# Nanobody variants against the Tensin-4 SH2 domain

The target is the SH2 domain of human Tensin-4: WFKPNITREQAIELLRKEEPGAFVIRDSSSYRGSFGLALKVQEVPASAQSRPGEDSNDLIRHFLIESSAKGVHLKGADEEPYFGSLSAFVCQHSIMALALPCKLTIPQ

The starting nanobody, numbered sequentially rather than by an antibody scheme: EVQLVESGGGLVKPGGSLRLSCAASGFTIGDYTMAWFRQAPGKEREFVSAINFYGRTLYADSVKGRFTISRDNAKNSLYLQMNSLRAEDTAVYYCARSDWFNLQRDDRSYAYWGQGTLVTVSS

Modelled complex:
């Protein structure tokens, strides 16, 4: 799931045909020491009826993950813990969504 | 094309109320993290409030309990209800959209900005 050198657009393409919970993590080009999480989400209530004609592109959400001396943290989620590694972050969010809109599905 | 247009600013007495609106075009407002910022004359731009795509909210300590962020997906609009206004709330208020879905206080996380609407709280 860690693909540090792909762009935001490449992450969208990787997830286009995936199921909800599919994700990829890349380096953030915008923020040094940060990662970009691209996540395929489940349709929101009523959104499937409201958005005909657009494929799963609109269901890919991008989240900023900070890496600092405190650890790895979902930026802006004050109630989420700091994790010792990106792997620990992914593992916990595969068990419980916490501040993410859905659980991460770890690829086989 | 992403556009954000604020409205609803004006002159109000201390203790009064005002509701700001931000009309969004070129995107679906409910799909993004949206925020209000403000800038008083001679001061740095400061965070006011944010709302993410699934309705979680964040407030600056200085406005908690007085301001309420909300959105109306049918009107594709973001709102800021401001109650118990004080002279220190006098500022230009800006609507902003992030390319990231995190709730964010940092103005560097917001890529799209409106022109601003002036709120003056004065006797």
């Amino acid at each position: 799931w860690f693909k540090p050198n792909i762009t935001r657009e490449q992450a969208i393409e990787l997830l286009r045909k995936e199921e909800p919970g599919a994700f990829v993590i890349r380096d953030s080009s915008s923020y040094r020491g940060s990662f970009g999480l691209a996540l395929k989400v489940q349709e929101v209530p009523a959104s499937a009826q409201s958005r005909p004609g657009e494929d799963s592109n609109d269901l890919i959400r991008h989240f900023l993950i900070e890496s600092s001396a405190k650890g790895v943290h979902l930026k802006g989620a004050d109630e989420e813990p700091y994790f010792g590694s990106l792997s620990a972050f992914v593992c916990q969010h595969s068990i419980m969504a916490l501040a993410l809109p859905c659980k991460l599905t770890i690829p086989q | 094309e992403v556009q954000l247009v604020e409205s609803g600013g004006g002159l109000v007495k201390p203790g009064g109320s005002l509701r700001l609106s931000c009309a969004a075009s070129g995107f679906t407002i409910g799909d993004y993290t949206m925020a209000w910022f403000r800038q008083a004359p001679g001061k740095e731009r400061e965070f006011v409030s944010a709302i993410n795509f699934y309705g979680r909210t964040l407030y600056a300590d200085s406005v908690k309990g007085r301001f309420t962020i909300s959105r109306d997906n049918a009107k594709n609009s973001l709102y800021l209800q401001m109650n118990s206004l004080r002279a220190e709330d006098t500022a230009v208020y800006y609507c902003a959209r992030s390319d990231w879905f995190n709730l964010q206080r940092d103005d560097r996380s917001y890529a799209y900005w409106g022109q601003g609407t002036l709120v003056t709280v004065s006797s």

All structures and binding outcomes here are computed predictions, not measurements.

## CDR3 and the target surface around Leu64

The first trial puts leucine in place of Ser109 in CDR3, and the result is superior by the score. Serine offers only a backbone hydrogen bond to target Tyr31, whereas leucine packs against target Tyr31, Leu64 and Lys75. Covering this largely nonpolar patch probably accounts for the gain. The variant becomes the incumbent, the design on which further changes are made and judged.

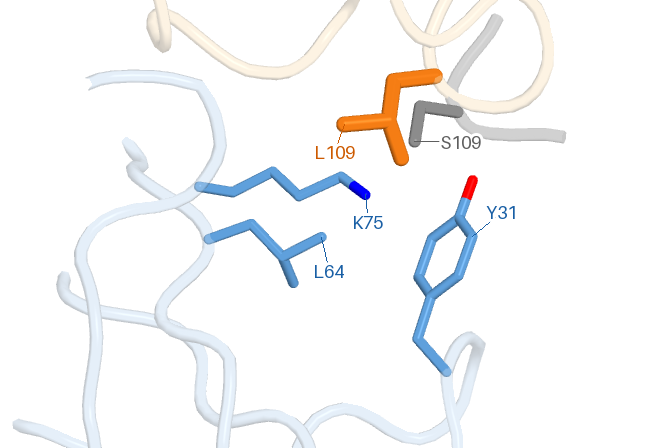
Leucine (orange) in place of Ser109 (gray), with target Tyr31, Leu64 and Lys75 in blue. Only one of the repeated predictions is pictured each time, with dashes for its possible hydrogen bonds; the text counts only contacts that most of the models share.

Aspartate in place of Phe101 is expected to enhance affinity and is carried forward. Both residues lie against target Arg61 and Phe63 and form a backbone-to-backbone hydrogen bond with His62 on the same strand. Aspartate adds a salt bridge to Arg61. That charge pairing is the likely benefit, although the pose also shifts.

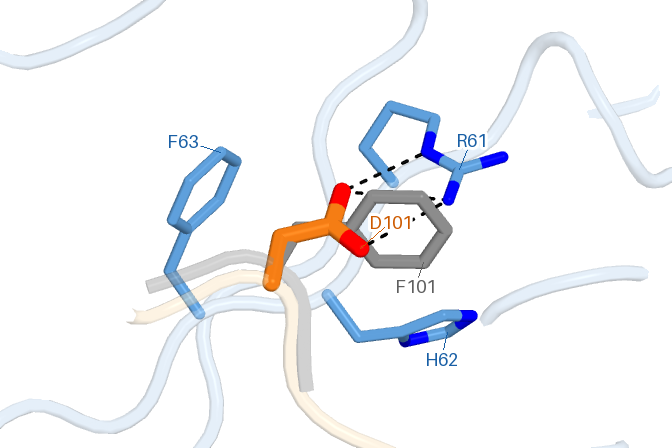
Aspartate in place of Phe101, with target Arg61, His62 and Phe63.

Glutamine in place of Asn102 comes out about level, so the incumbent stays. The longer amide still rests on target Phe63 and Leu64 and hydrogen bonds to the backbone of Leu64 and Lys75. The site apparently tolerates an extra methylene when these bonds survive.

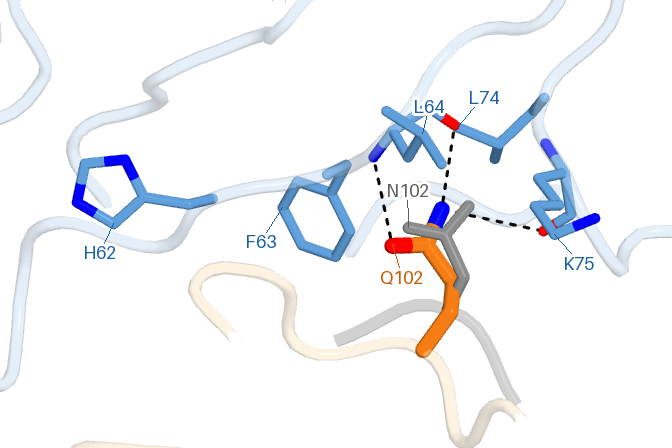
Glutamine in place of Asn102, with target Phe63, Leu64 and Lys75.

With tyrosine in place of Trp100, the design is inferior by the score. Either ring contacts target His62, Phe63 and Leu64, but tyrosine gives up target Gly36 and touches Tyr31 instead. The larger indole seems to fill this site better.

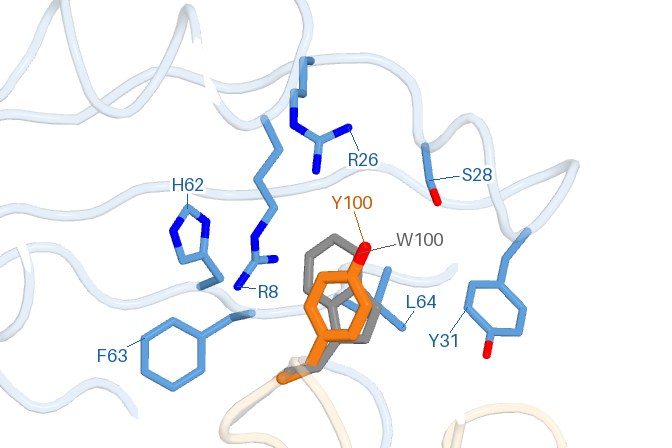
Tyrosine in place of Trp100, with target Tyr31, His62, Phe63 and Leu64.

Phenylalanine in place of Asp106 is expected to reduce affinity. Aspartate both packs against target Lys75 and pairs with its charge, while the ring hardly reaches that lysine. The change appears to surrender a contact and get little back.

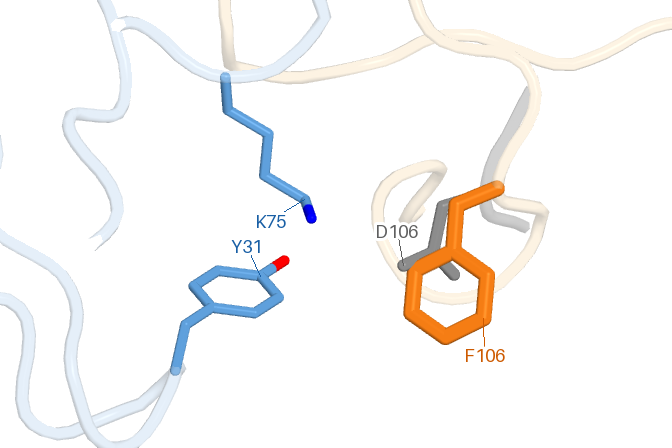
Phenylalanine in place of Asp106, with target Tyr31 and Lys75.

## Around target Arg61

In CDR2, asparagine in place of Phe53 is inferior by the score. Phenylalanine lies against target Arg61, whereas asparagine touches target Pro45 instead. New contacts elsewhere, including a salt bridge from binder Arg56 to target Glu79, do not make up the difference, which suggests that a ring beside the arginine is useful.

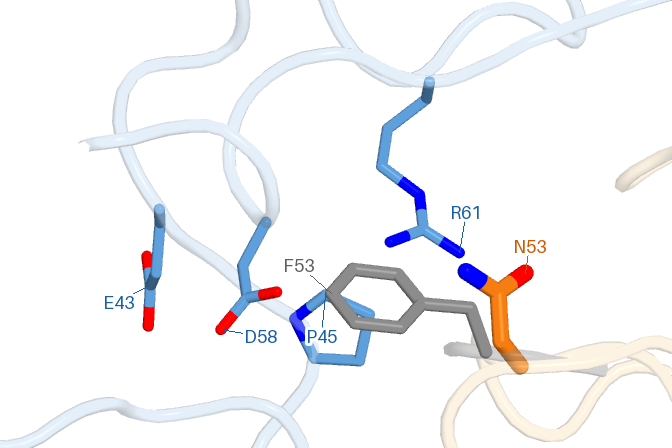
Asparagine in place of Phe53, with target Pro45 and Arg61.

Back in CDR3, isoleucine in place of Asp101 is expected to reduce affinity sharply. Packing against target Arg61 and Phe63 survives, as does the backbone bond to His62, but this position loses its salt bridge. Binder Asp31 pairs with target Arg61 instead, apparently a poor substitute.

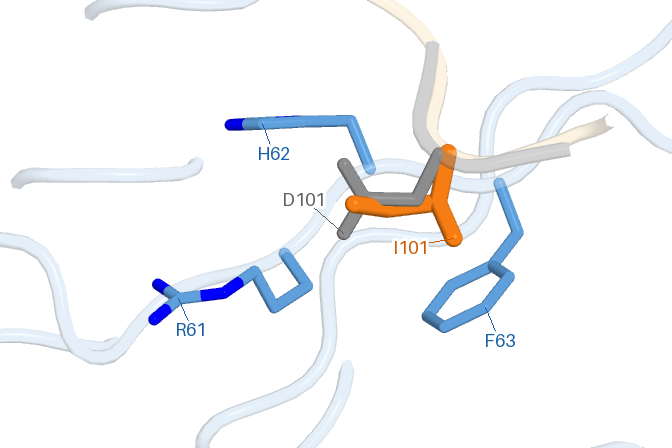
Isoleucine in place of Asp101, with target Arg61, His62 and Phe63.

## CDR3 and the target loop at Lys75

Aspartate in place of Asn102 is far inferior by the score. The similarly shaped side chain keeps the hydrogen bond to the backbone of target Leu64 but loses the one to Lys75. A likely reason is that an amide can donate a hydrogen bond and a carboxylate cannot. The salt bridge from binder Asp106 to target Lys75 also disappears.

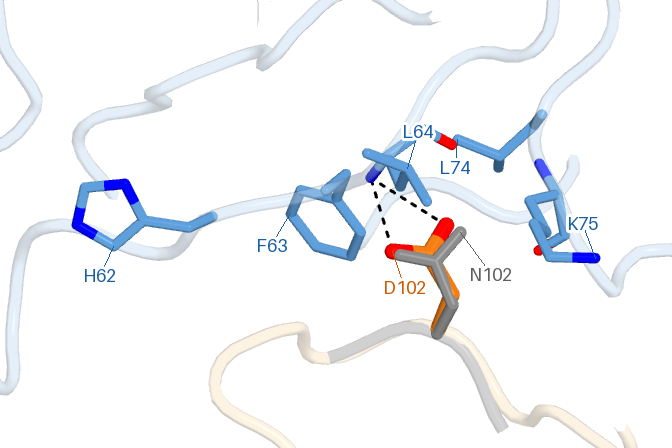
Aspartate in place of Asn102, with target Phe63, Leu64 and Lys75.

Next, tyrosine in place of Leu103 is expected to reduce affinity greatly. Leucine only grazes target Gly76, while tyrosine presses against Gly76 and Ala77, and the pose shifts. The added contacts do not explain the loss, though making room for the ring may disturb the wider fit.

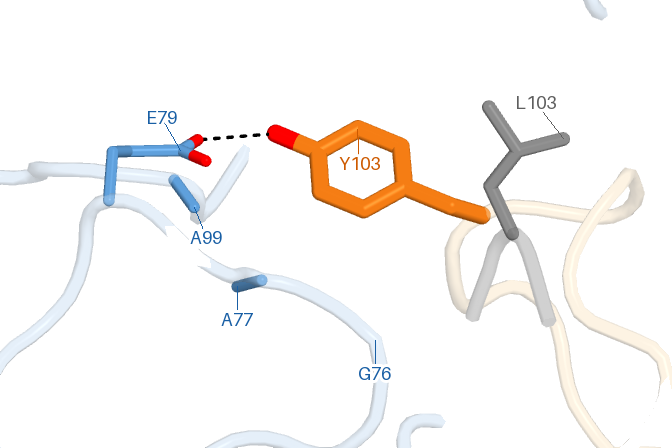
Tyrosine in place of Leu103, with target Gly76 and Ala77.

Proline in place of Gln104 gives a design that is inferior by the score. Glutamine leans on target Lys75, but proline finds no lasting contact, and binder Asp106 loses its salt bridge to that lysine. Proline's restricted backbone may also suit the loop poorly.

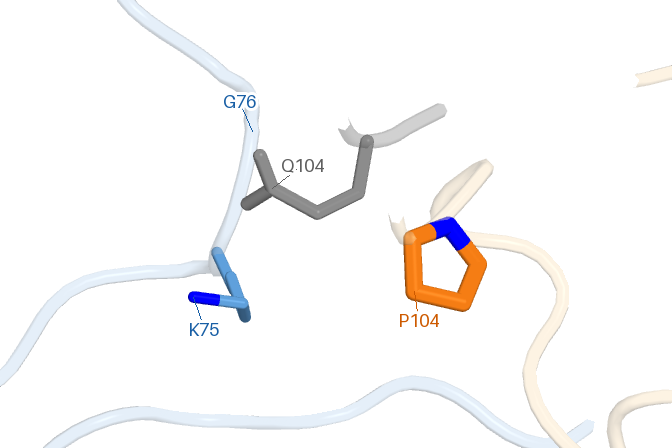
Proline in place of Gln104, with target Lys75 and Gly76.

Tyrosine in place of Asn102 is far inferior by the score. The ring reaches target Gly76, Ala77 and Ala99 and hydrogen bonds to Glu79, abandoning asparagine's bonds to the backbone of target Leu64 and Lys75. Those bonds seem to be worth more than the new surface covered.

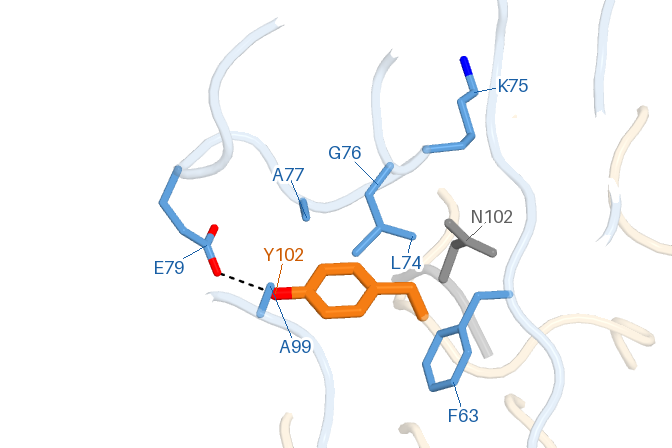
Tyrosine in place of Asn102, with target Gly76, Ala77, Glu79 and Ala99.

## Along the target strand from Arg61 to Leu64

Tyrosine in place of Phe53 leaves predicted affinity essentially unchanged, and the incumbent keeps phenylalanine. The ring stays against target Arg61 and also touches Pro45. Read alongside the asparagine trial, this suggests that the aromatic ring matters and the hydroxyl adds little.

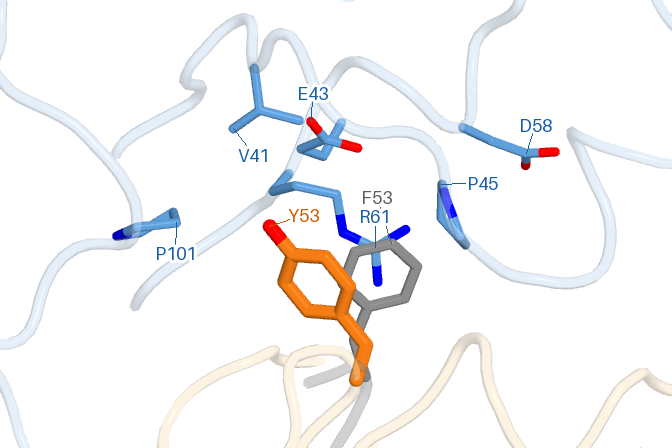
Tyrosine in place of Phe53, with target Pro45 and Arg61.

Phenylalanine in place of Asn102 is expected to reduce affinity by a wide margin. It packs broadly, against target Phe63, Leu74, Gly76, Ala77 and Ala99, but cannot make asparagine's hydrogen bonds to the target backbone. As with tyrosine, aromatic bulk appears unable to replace the amide.

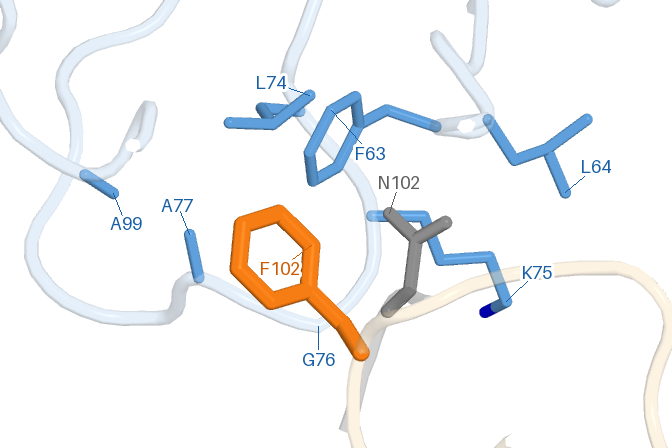
Phenylalanine in place of Asn102, with target Phe63, Leu74, Gly76, Ala77 and Ala99.

With tyrosine in place of Asp101, the variant is far inferior by the score. Tyrosine covers target Arg61, His62 and Phe63 and keeps the backbone bond, but the salt bridge to Arg61 again passes to binder Asp31. Phenylalanine, isoleucine and tyrosine all trail aspartate, pointing to a preference for negative charge at this position.

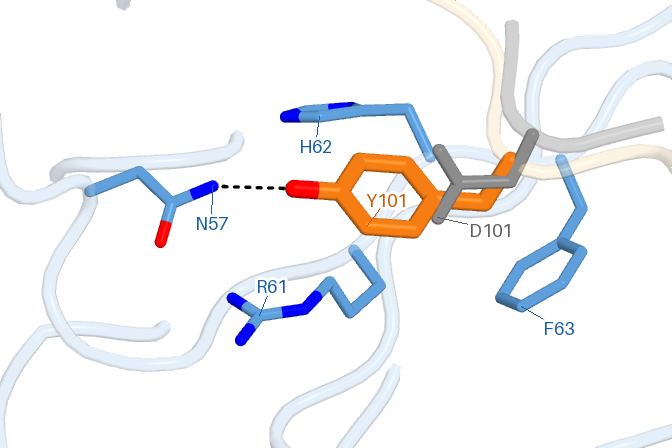
Tyrosine in place of Asp101, with target Arg61, His62 and Phe63.

## The flanks at target Asp58 and Lys75

In CDR1, leucine in place of Asp31 is expected to enhance affinity, and this variant becomes the incumbent. Aspartate sits close to the like charge of target Asp58. Leucine packs against target Val44, Ala48 and Asp58 while keeping the backbone hydrogen bond to Arg61. Relief of repulsion and new nonpolar contact probably both contribute.

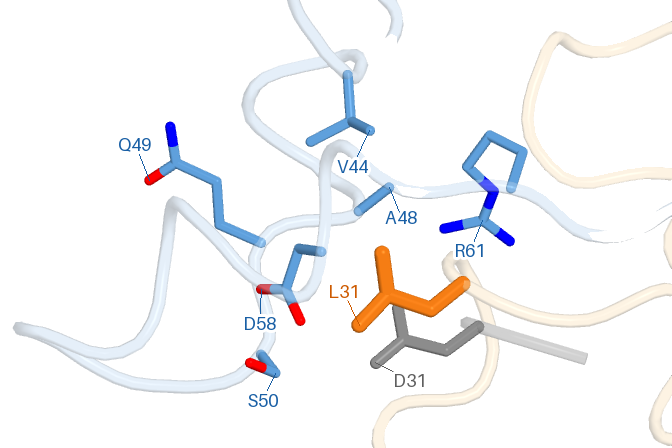
Leucine in place of Asp31, with target Val44, Ala48, Asp58 and Arg61.

Leucine in place of Gln104, in CDR3, is superior by the score and is kept. Both side chains rest on target Lys75. Elsewhere, binder Asp106 loses its salt bridge to that lysine and binder Trp100 loses contact with target Tyr31. The contacts do not explain the gain, though leucine may better match the hydrocarbon stem of the lysine.

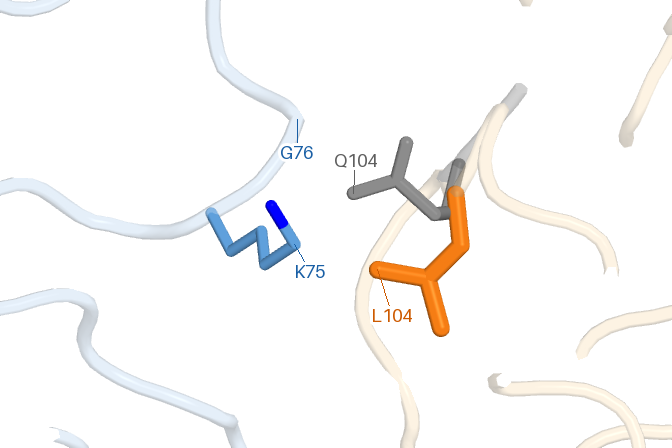
Leucine in place of Gln104, with target Lys75 and Gly76.

## The whole interface

The best design of the series carries Leu31, Asp101, Leu104 and Leu109. It is far superior to the start by the score, and its interface is predicted with confidence.

Its sequence: EVQLVESGGGLVKPGGSLRLSCAASGFTIGLYTMAWFRQAPGKEREFVSAINFYGRTLYADSVKGRFTISRDNAKNSLYLQMNSLRAEDTAVYYCARSDWDNLLRDDRLYAYWGQGTLVTVSS

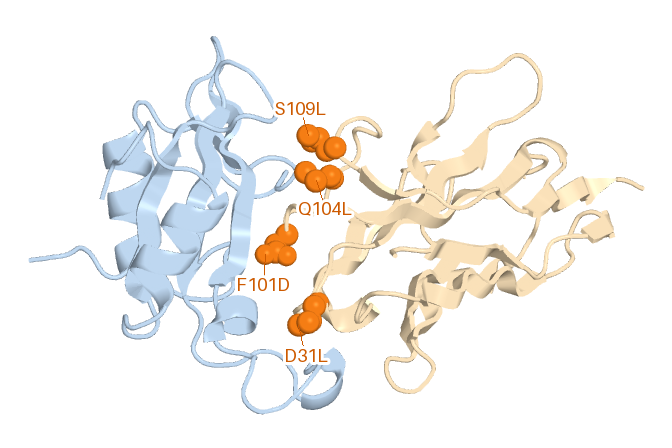
The final complex, with the target pale blue, the binder pale orange and the side chains that differ from the start as orange spheres.

The predictions favor a binder whose CDR3 follows the target strand from Arg61 to Leu64. That means tryptophan at binder position 100 for broad packing, aspartate at 101 to pair with target Arg61, and an amide, asparagine or glutamine, at 102 to bond with the backbone of target Leu64 and Lys75. Around this core they favor an aromatic ring at 53 and leucine at 31, 104 and 109. Aspartate is preferred to phenylalanine at 106, although the best design does without its salt bridge.

The predictions argue against an uncharged residue at binder position 101, an acid or a ring at 102, tyrosine at 100 or 103, asparagine at 53, proline at 104, and a negative charge at 31 beside target Asp58. On this target, extra packing is expected to help mainly where it leaves the central polar contacts and the overall fit intact.